The target was an mRNA interferase from Clostridia, or possibly one domain of it: MYKKRPYKVRQGEIYYVDFPESRGSVQKGIRPVIIIQNNRLNRNSTTFVCALITSQIKRLDLHEHVLLPEMKGLPKRSMVMAEQQATVALEQLIDYRGRVDWEIFKKINSAVRICEKTKKEQY

The starting design was a minibinder of 64 residues: MTIPEYVGELERADDLAYGDGMTPSAAMLRVLRAAGLDSSDATVDRMVRLYKEYDRQYIEEALA

The site combined helical residues of the target (N39, R43, W102, F105), strand residues (G12, Y96, R99) and loops (R10, Q11, V100, D101). The binder approached it with helices 1 and 3, along with the loop leading into helix 2. All structures and binding effects described here came from computation rather than experiment. Each step made substitutions in the best design so far, termed the template.

## Step 1: positions 55 and 62

The substitution set D55→Q/A62→F was predicted to underperform the template. In helix 3, binder D55 had formed salt bridges with target R10 and R99, which the neutral glutamine only grazed. Binder A62 had rested on target Y96, whereas the larger phenylalanine lay against target Y7, K8 and Y15. The new aromatic contacts may not have compensated for the lost charge pairing, although the two effects were not separated.

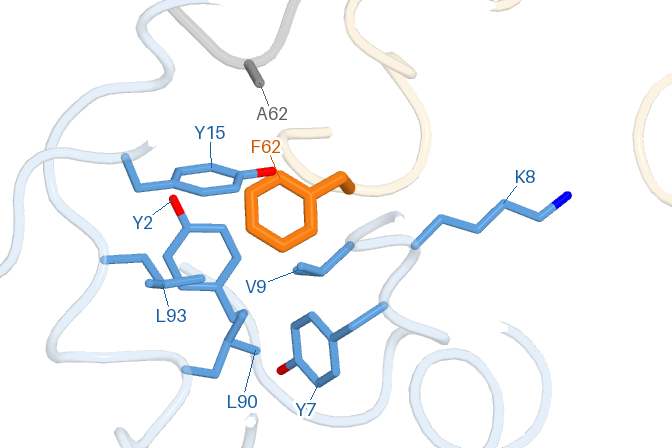
A62→F near target Y7, K8 and Y15, with the old binder laid onto the new pose; in the close-ups, old side chains are gray, new ones orange and target residues blue. These views use one predicted model apiece and draw its polar contacts as dashes; the description keeps to bonds found in a majority of the models.

## Step 2: positions 18 and 64

Predicted binding after Y18→N/A64→L was far worse than that of the template, and the binder could not be placed reliably. In helix 1, binder Y18 had nestled among target Q11, G12, R99, D101, W102 and F105, hydrogen bonding to the backbone of V100 and W102. Asparagine was probably too short and polar to fill this pocket. The terminal binder A64 had offered only a backbone hydrogen bond to target K4.

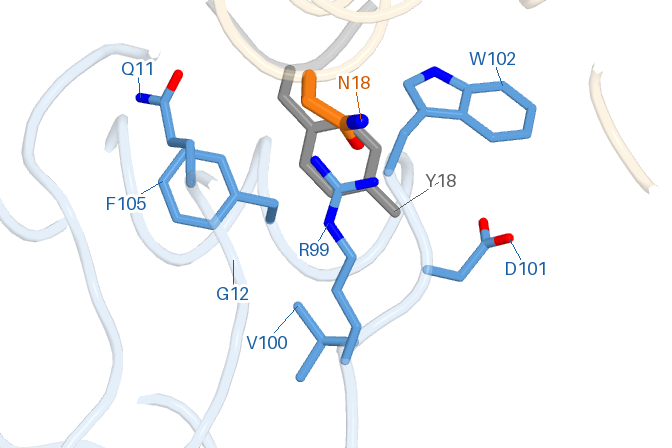
Y18→N near target Q11, R99, W102 and F105, with the variant laid onto the earlier design's pose.

## Step 3: positions 14 and 18

The sequence containing D14→N/Y18→N was predicted to bind far more loosely, again without a dependable pose. Binder D14, a turn from Y18, had hydrogen bonded to target N39 and paired with target R99. Asparagine kept its size but lacked the charge for a salt bridge. Since the tyrosine ring was also removed, the cost of neutralizing D14 remained unknown.

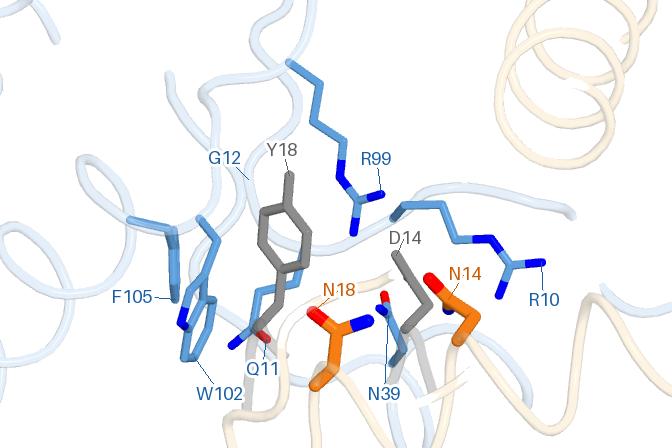
Y18→N and D14→N with target R10, N39, R99 and W102.

## Step 4: positions 21 and 63

Upon G21→Q/L63→K, the complex was predicted to form less readily. In the binder's loop, glutamine leaned on target W102, which glycine had scarcely reached. At the end of helix 3, however, lysine made no lasting contact where leucine had covered target Y96. The pose shifted: binder E11 and Y54 met target R43 and K8 respectively, but binder D14 and D15 lost their hydrogen bonds to target N39, and Y18 left target Q11. The new contacts apparently did not make up for the old.

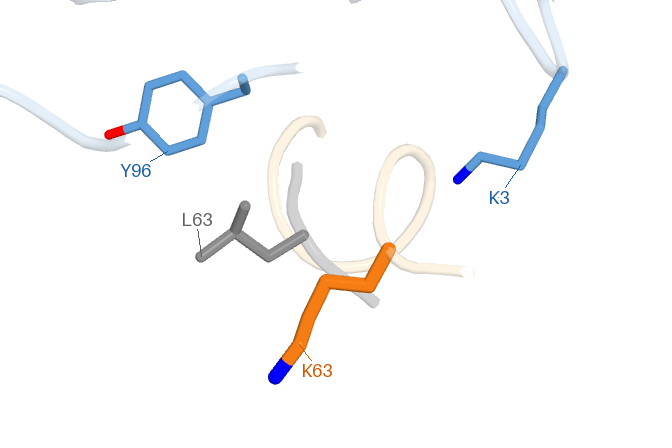
L63→K with target K3 and Y96.

## Step 5: positions 30 and 49

When R30→Q/R49→A was assessed, the binder was predicted to outperform the template, and both substitutions were carried forward. Neither position, in helices 2 and 3 respectively, touched the target consistently before or after, although binder I59 now lay against target R99. The contacts did not readily explain the gain. Removing two positive charges may have suited a site rich in arginine and lysine.

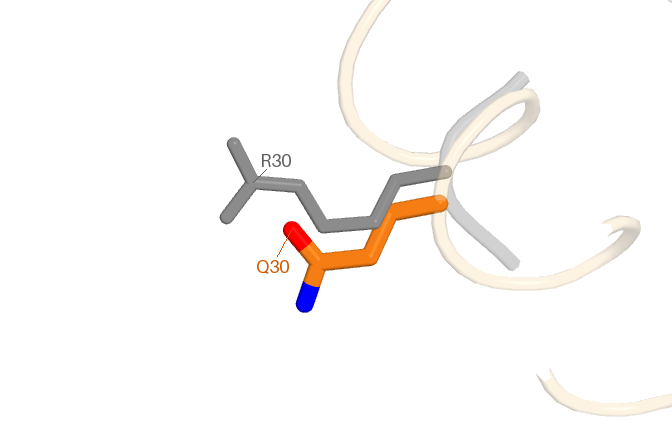
R30→Q, with no target residue close enough to be drawn.

## Step 6: positions 11 and 15

The set E11→W/D15→Q was predicted to fall far short of the template, and the binder adopted a different pose. In helix 1, binder E11 had paired with target K8, while D15 had engaged target N39 and R43. The new tryptophan entered the pocket by target G12, W102 and F105 that Y18 had occupied, and the glutamine lay on target R99. The pocket thus seemed to attract aromatic rings, but filling it from another position came with the loss of the original charge pairs.

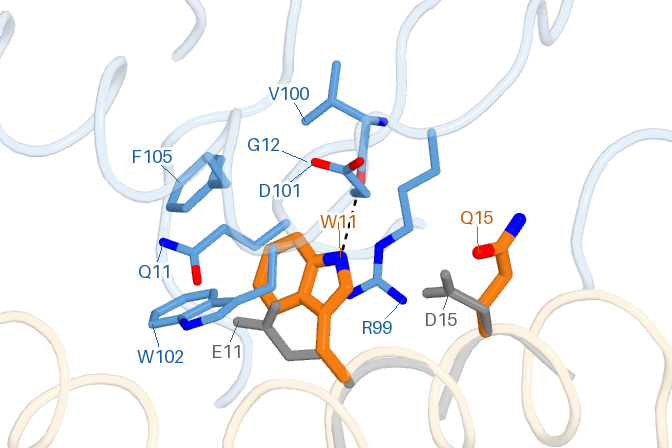
E11→W and D15→Q near target R99, W102 and F105, with the old binder laid onto the new pose.

## Step 7: positions 15 and 59

Modelled binding after D15→F/I59→S was much poorer than the template's, and no reliable pose emerged. Phenylalanine could reproduce neither the hydrogen bond of binder D15 to target N39 nor its salt bridge with target R43. In helix 3, serine removed most of the nonpolar bulk that binder I59 had laid against target R99. Either loss could have contributed.

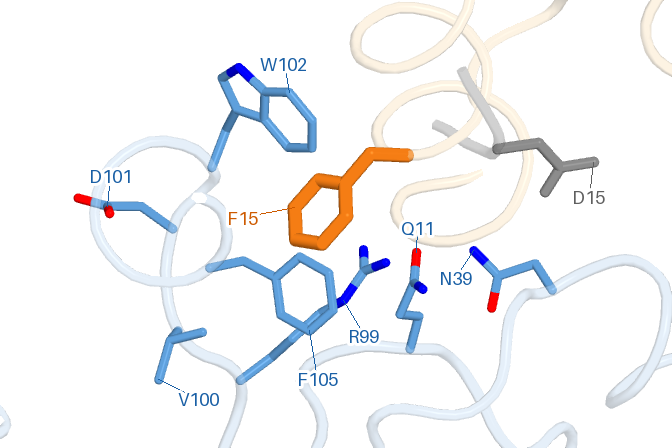
D15→F with target Q11, N39, R99 and W102.

## Step 8: positions 18 and 62

The sequence containing Y18→N/A62→L was expected to bind far more weakly, and its position on the target was uncertain. Binder A62 had fitted against target P6 and Y96, where leucine may have been too large. However, Y18→N had now given a similar result with three different partners, making loss of the pocket-filling ring the simpler inference.

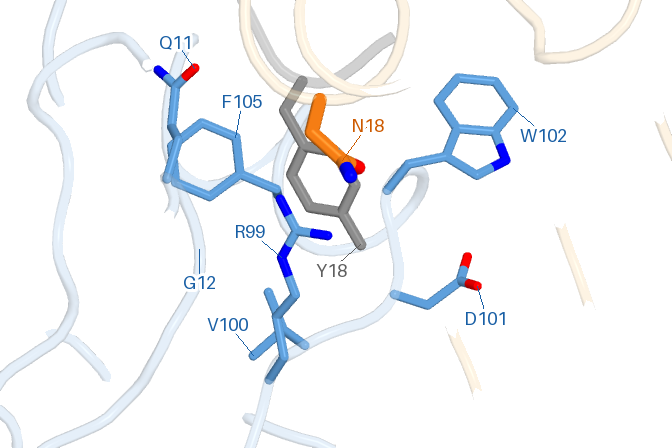
Y18→N near target G12, V100, W102 and F105, with the variant laid onto the earlier design's pose.

## Step 9: positions 14 and 18

With D14→E/Y18→I, the complex was predicted to form far less readily, and no convincing arrangement was found. Glutamate preserved the charge of binder D14 but lengthened its reach toward target N39 and R99. Isoleucine kept position 18 hydrophobic, yet had neither a flat ring nor a hydroxyl for the target backbone at V100 and W102. Hydrophobicity alone appeared insufficient, although the longer acid may also have mattered.

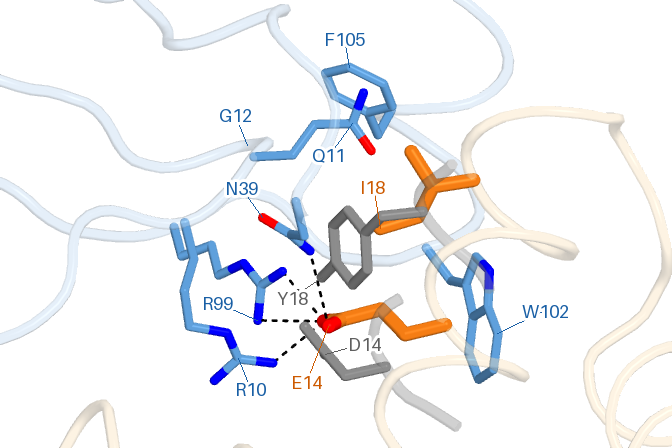
Y18→I and D14→E with target N39, R99, W102 and F105.

## Step 10: positions 15 and 22

Assessment of D15→Y/M22→W put the binder far below the template in predicted binding, with no settled pose. Tyrosine could still hydrogen bond, but could not replace the salt bridge from binder D15 to target R43. In the loop, binder M22 had only brushed target W102, so tryptophan added bulk where little contact had existed. Loss of the acid was a plausible cause, shared with the earlier variants at position 15.

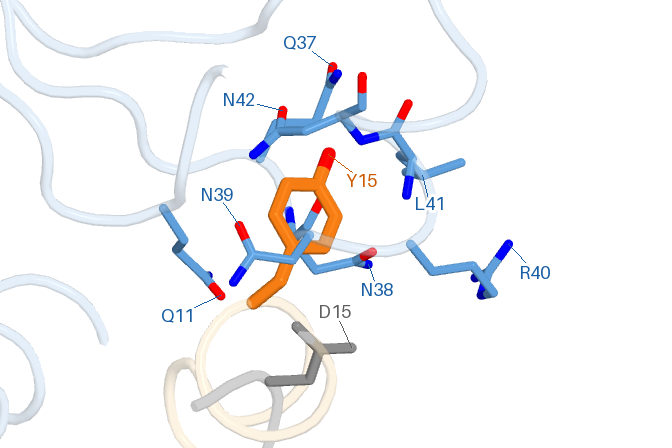
D15→Y near target Q11, N38, N39 and R40, with the variant laid onto the earlier design's pose.

## Step 11: positions 58 and 63

The set Y58→Q/L63→W was predicted to underperform the template by a wide margin and yielded no trustworthy pose. In helix 3, binder Y58 had lain against target P6 and R10 and hydrogen bonded to the backbone of target K8, while binder L63 had covered target Y96 and R97. Glutamine offered less nonpolar surface, and tryptophan may have overfilled the space taken by leucine.

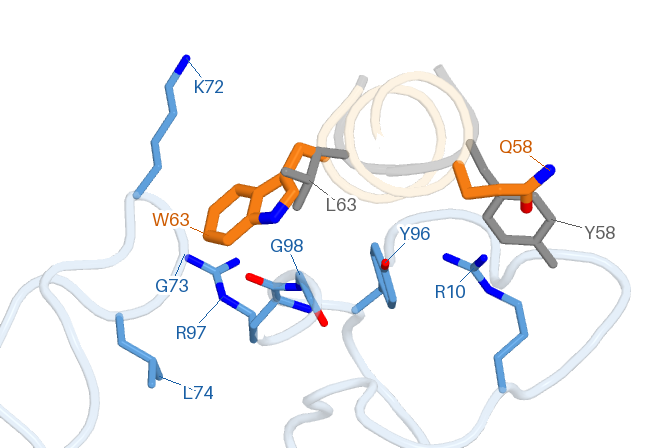
L63→W and Y58→Q near target R10, Y96 and R97, with the variant laid onto the earlier design's pose.

## Step 12: positions 59 and 63

Computed binding after I59→E/L63→F was far worse than that of the template. Despite its complementary charge, glutamate did not pair with target R99, on which isoleucine had rested, and only skimmed target Y96. Phenylalanine left target Y96 and R97 for a faint contact with target K4. Binder I3, E11 and D14 gained contacts with target Y7, R43 and R10 respectively, but D14 lost target N39 and Y18 lost target Q11 and G12. Weaker packing by helix 3 may therefore have unsettled helix 1.

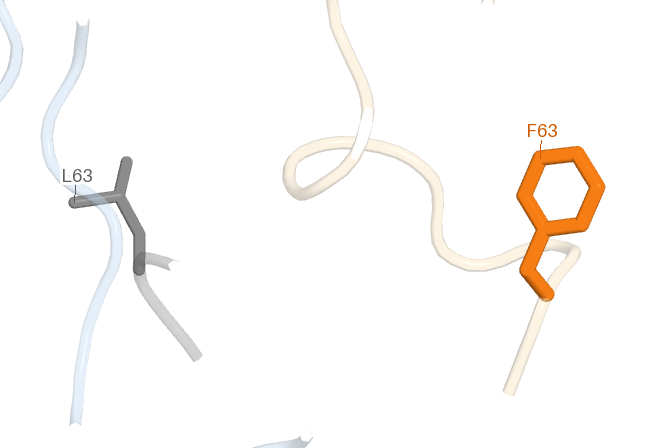
L63→F, with the old binder laid onto the new pose and no target residue close enough to be drawn.

## Step 13: positions 17 and 24

The sequence containing A17→L/P24→K was predicted to bind much less tightly. Binder P24, at the start of helix 2, had rested against target W102, with A17 of helix 1 just within reach. Neither replacement kept steady contact. In the shifted pose, binder E11 traded target K8 for R43, D14 lost target N39 while gaining R10, and Y18 left target D101. Compact side chains may have allowed a closer approach to the tryptophan.

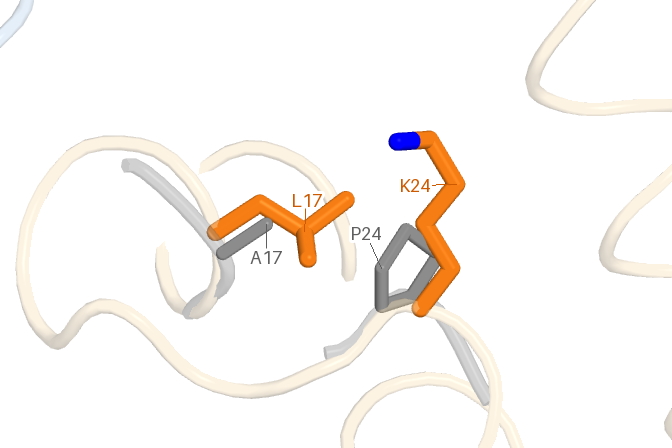
P24→K and A17→L, with the old binder laid onto the new pose and no target residue close enough to be drawn.

## Step 14: positions 58 and 59

Upon Y58→F/I59→K, the modelled complex formed far less readily and had no well-defined pose. Phenylalanine retained the ring of binder Y58 but lacked the hydroxyl to bond with the backbone of target K8. Lysine brought a positive charge to where binder I59 had met target R99. Repulsion was a plausible explanation, though not one this pair could establish.

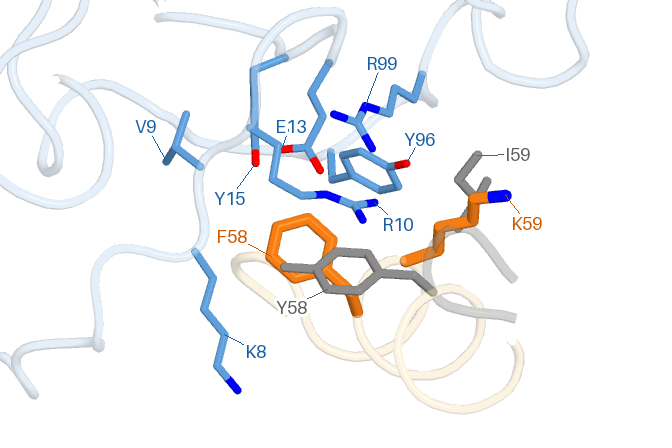
Y58→F and I59→K with target K8, R10, Y96 and R99.

## Step 15: positions 23 and 58

When T23→S/Y58→L was assessed, the binder was predicted to outperform the template, and both substitutions were retained. In the loop, serine rested on target W102 as threonine had. Leucine stayed against target R10 while giving up target P6 and the hydrogen bond to K8, and binder D14 gained a salt bridge with target R10. The smaller side chain may have let that arginine reach the aspartate, although neither substitution was tested alone. The tyrosine's ring and hydroxyl were evidently dispensable here, casting more suspicion on the partner substitutions in steps 11 and 14.

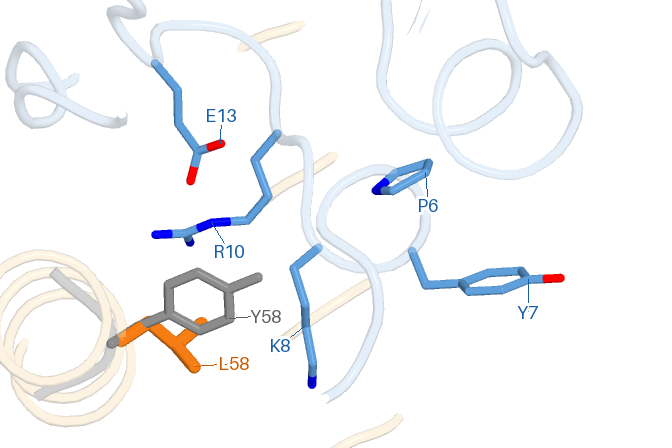
Y58→L with target P6, K8, R10 and E13.

## Step 16: positions 10 and 46

The set L10→F/R46→E was predicted to perform far worse than the new template. Neither binder position, in helices 1 and 3 respectively, made sustained contact with the target in either design. Nevertheless the pose shifted, breaking the salt bridge from binder D14 to target R10 and the backbone hydrogen bond from binder G19 to target Q11. The cause was unclear, but may have involved packing within the binder. Making the binder more negative was thus no guarantee of improvement.

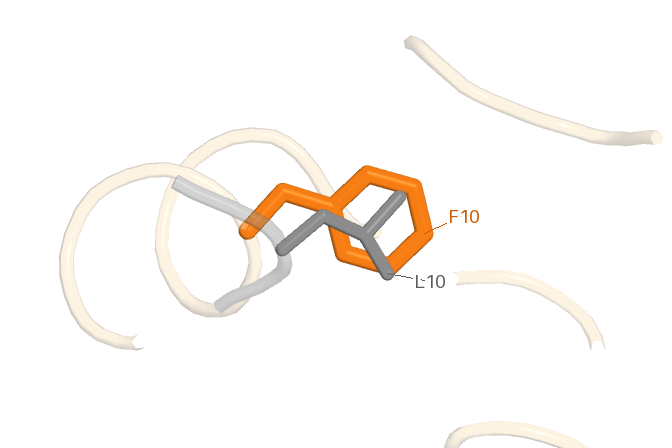
L10→F, with the old binder laid onto the new pose and no target residue close enough to be drawn.

## Step 17: positions 21 and 55

Predicted binding after G21→M/D55→W was far below that of the template, and the binder found no reliable placement. Tryptophan put a bulky neutral ring where binder D55 had bridged target R10 and R99. Methionine replaced a glycine near target W102 and K106, possibly restricting the binder's loop. Both positions had also been changed in earlier variants that fared worse, so either could have been responsible.

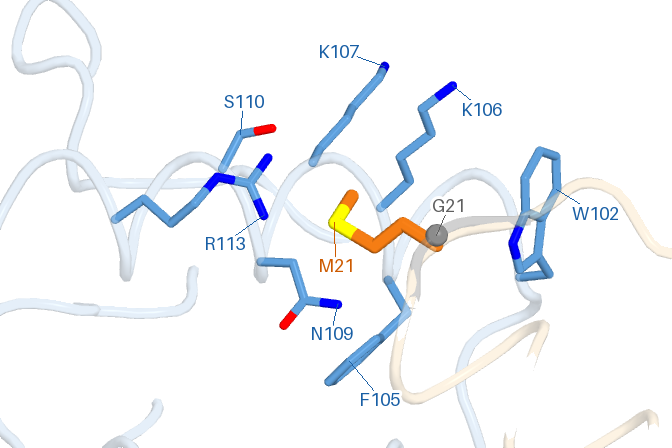
G21→M near target W102, K106 and N109, with the variant laid onto the earlier design's pose.

## Step 18: positions 18 and 23

The sequence containing Y18→Q/S23→P was predicted to bind far more loosely, with its pose unresolved. Glutamine reached farther than asparagine but still offered no ring for the pocket beside target W102 and F105. Proline may also have distorted the loop where binder S23 had touched target W102.

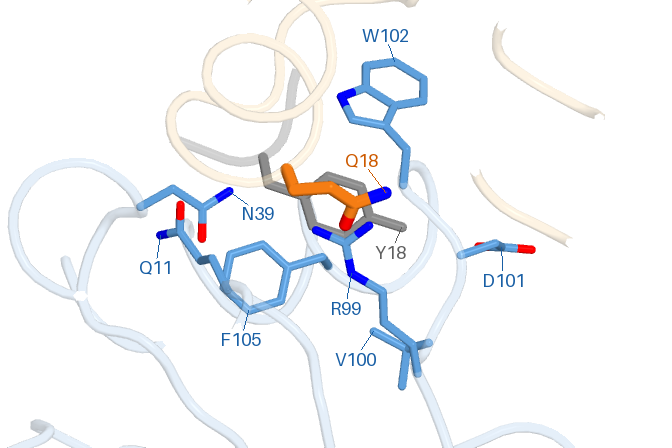
Y18→Q near target Q11, R99, W102 and F105, with the variant laid onto the earlier design's pose.

## The final design and the preferences of the site

The best design, from step 15, carried T23→S/R30→Q/R49→A/Y58→L: MTIPEYVGELERADDLAYGDGMSPSAAMLQVLRAAGLDSSDATVDRMVALYKEYDRQLIEEALA

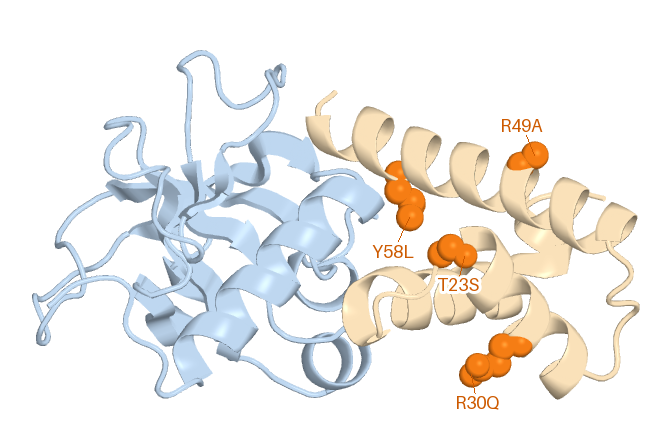
The whole final complex, with the target pale blue, the binder pale orange and the side chains that differ from the start shown as orange spheres.

This design was predicted to bind far better than the starting one, and its interface was modelled with confidence. Because substitutions came in pairs, the preferences below remained inferences.

The predictions most consistently favored tyrosine at binder position 18, with its ring in the pocket by target Q11, G12, W102 and F105 and hydrogen bonds to the backbone of target V100 and W102. Around it, they favored aspartates: binder D14 and D55 for target R10 and R99, and D15 for target R43, with D14 and D15 also bonding to target N39. Compact residues suited the surroundings of target W102, where binder S23 and P24 made contact and G21 remained unchanged. Along helix 3, aliphatic side chains were preferred, with L58 on target R10, I59 on target R99, and A62 and L63 on target Y96.

The predictions argued against nonaromatic residues at binder position 18, neutralizing the aspartates, polar or charged residues at 59, and added bulk at 21, 62 or 63. Away from the interface, they favored removing the binder's arginines at 30 and 49 together, but not L10→F/R46→E, so even positions that never touched the target could not be changed freely.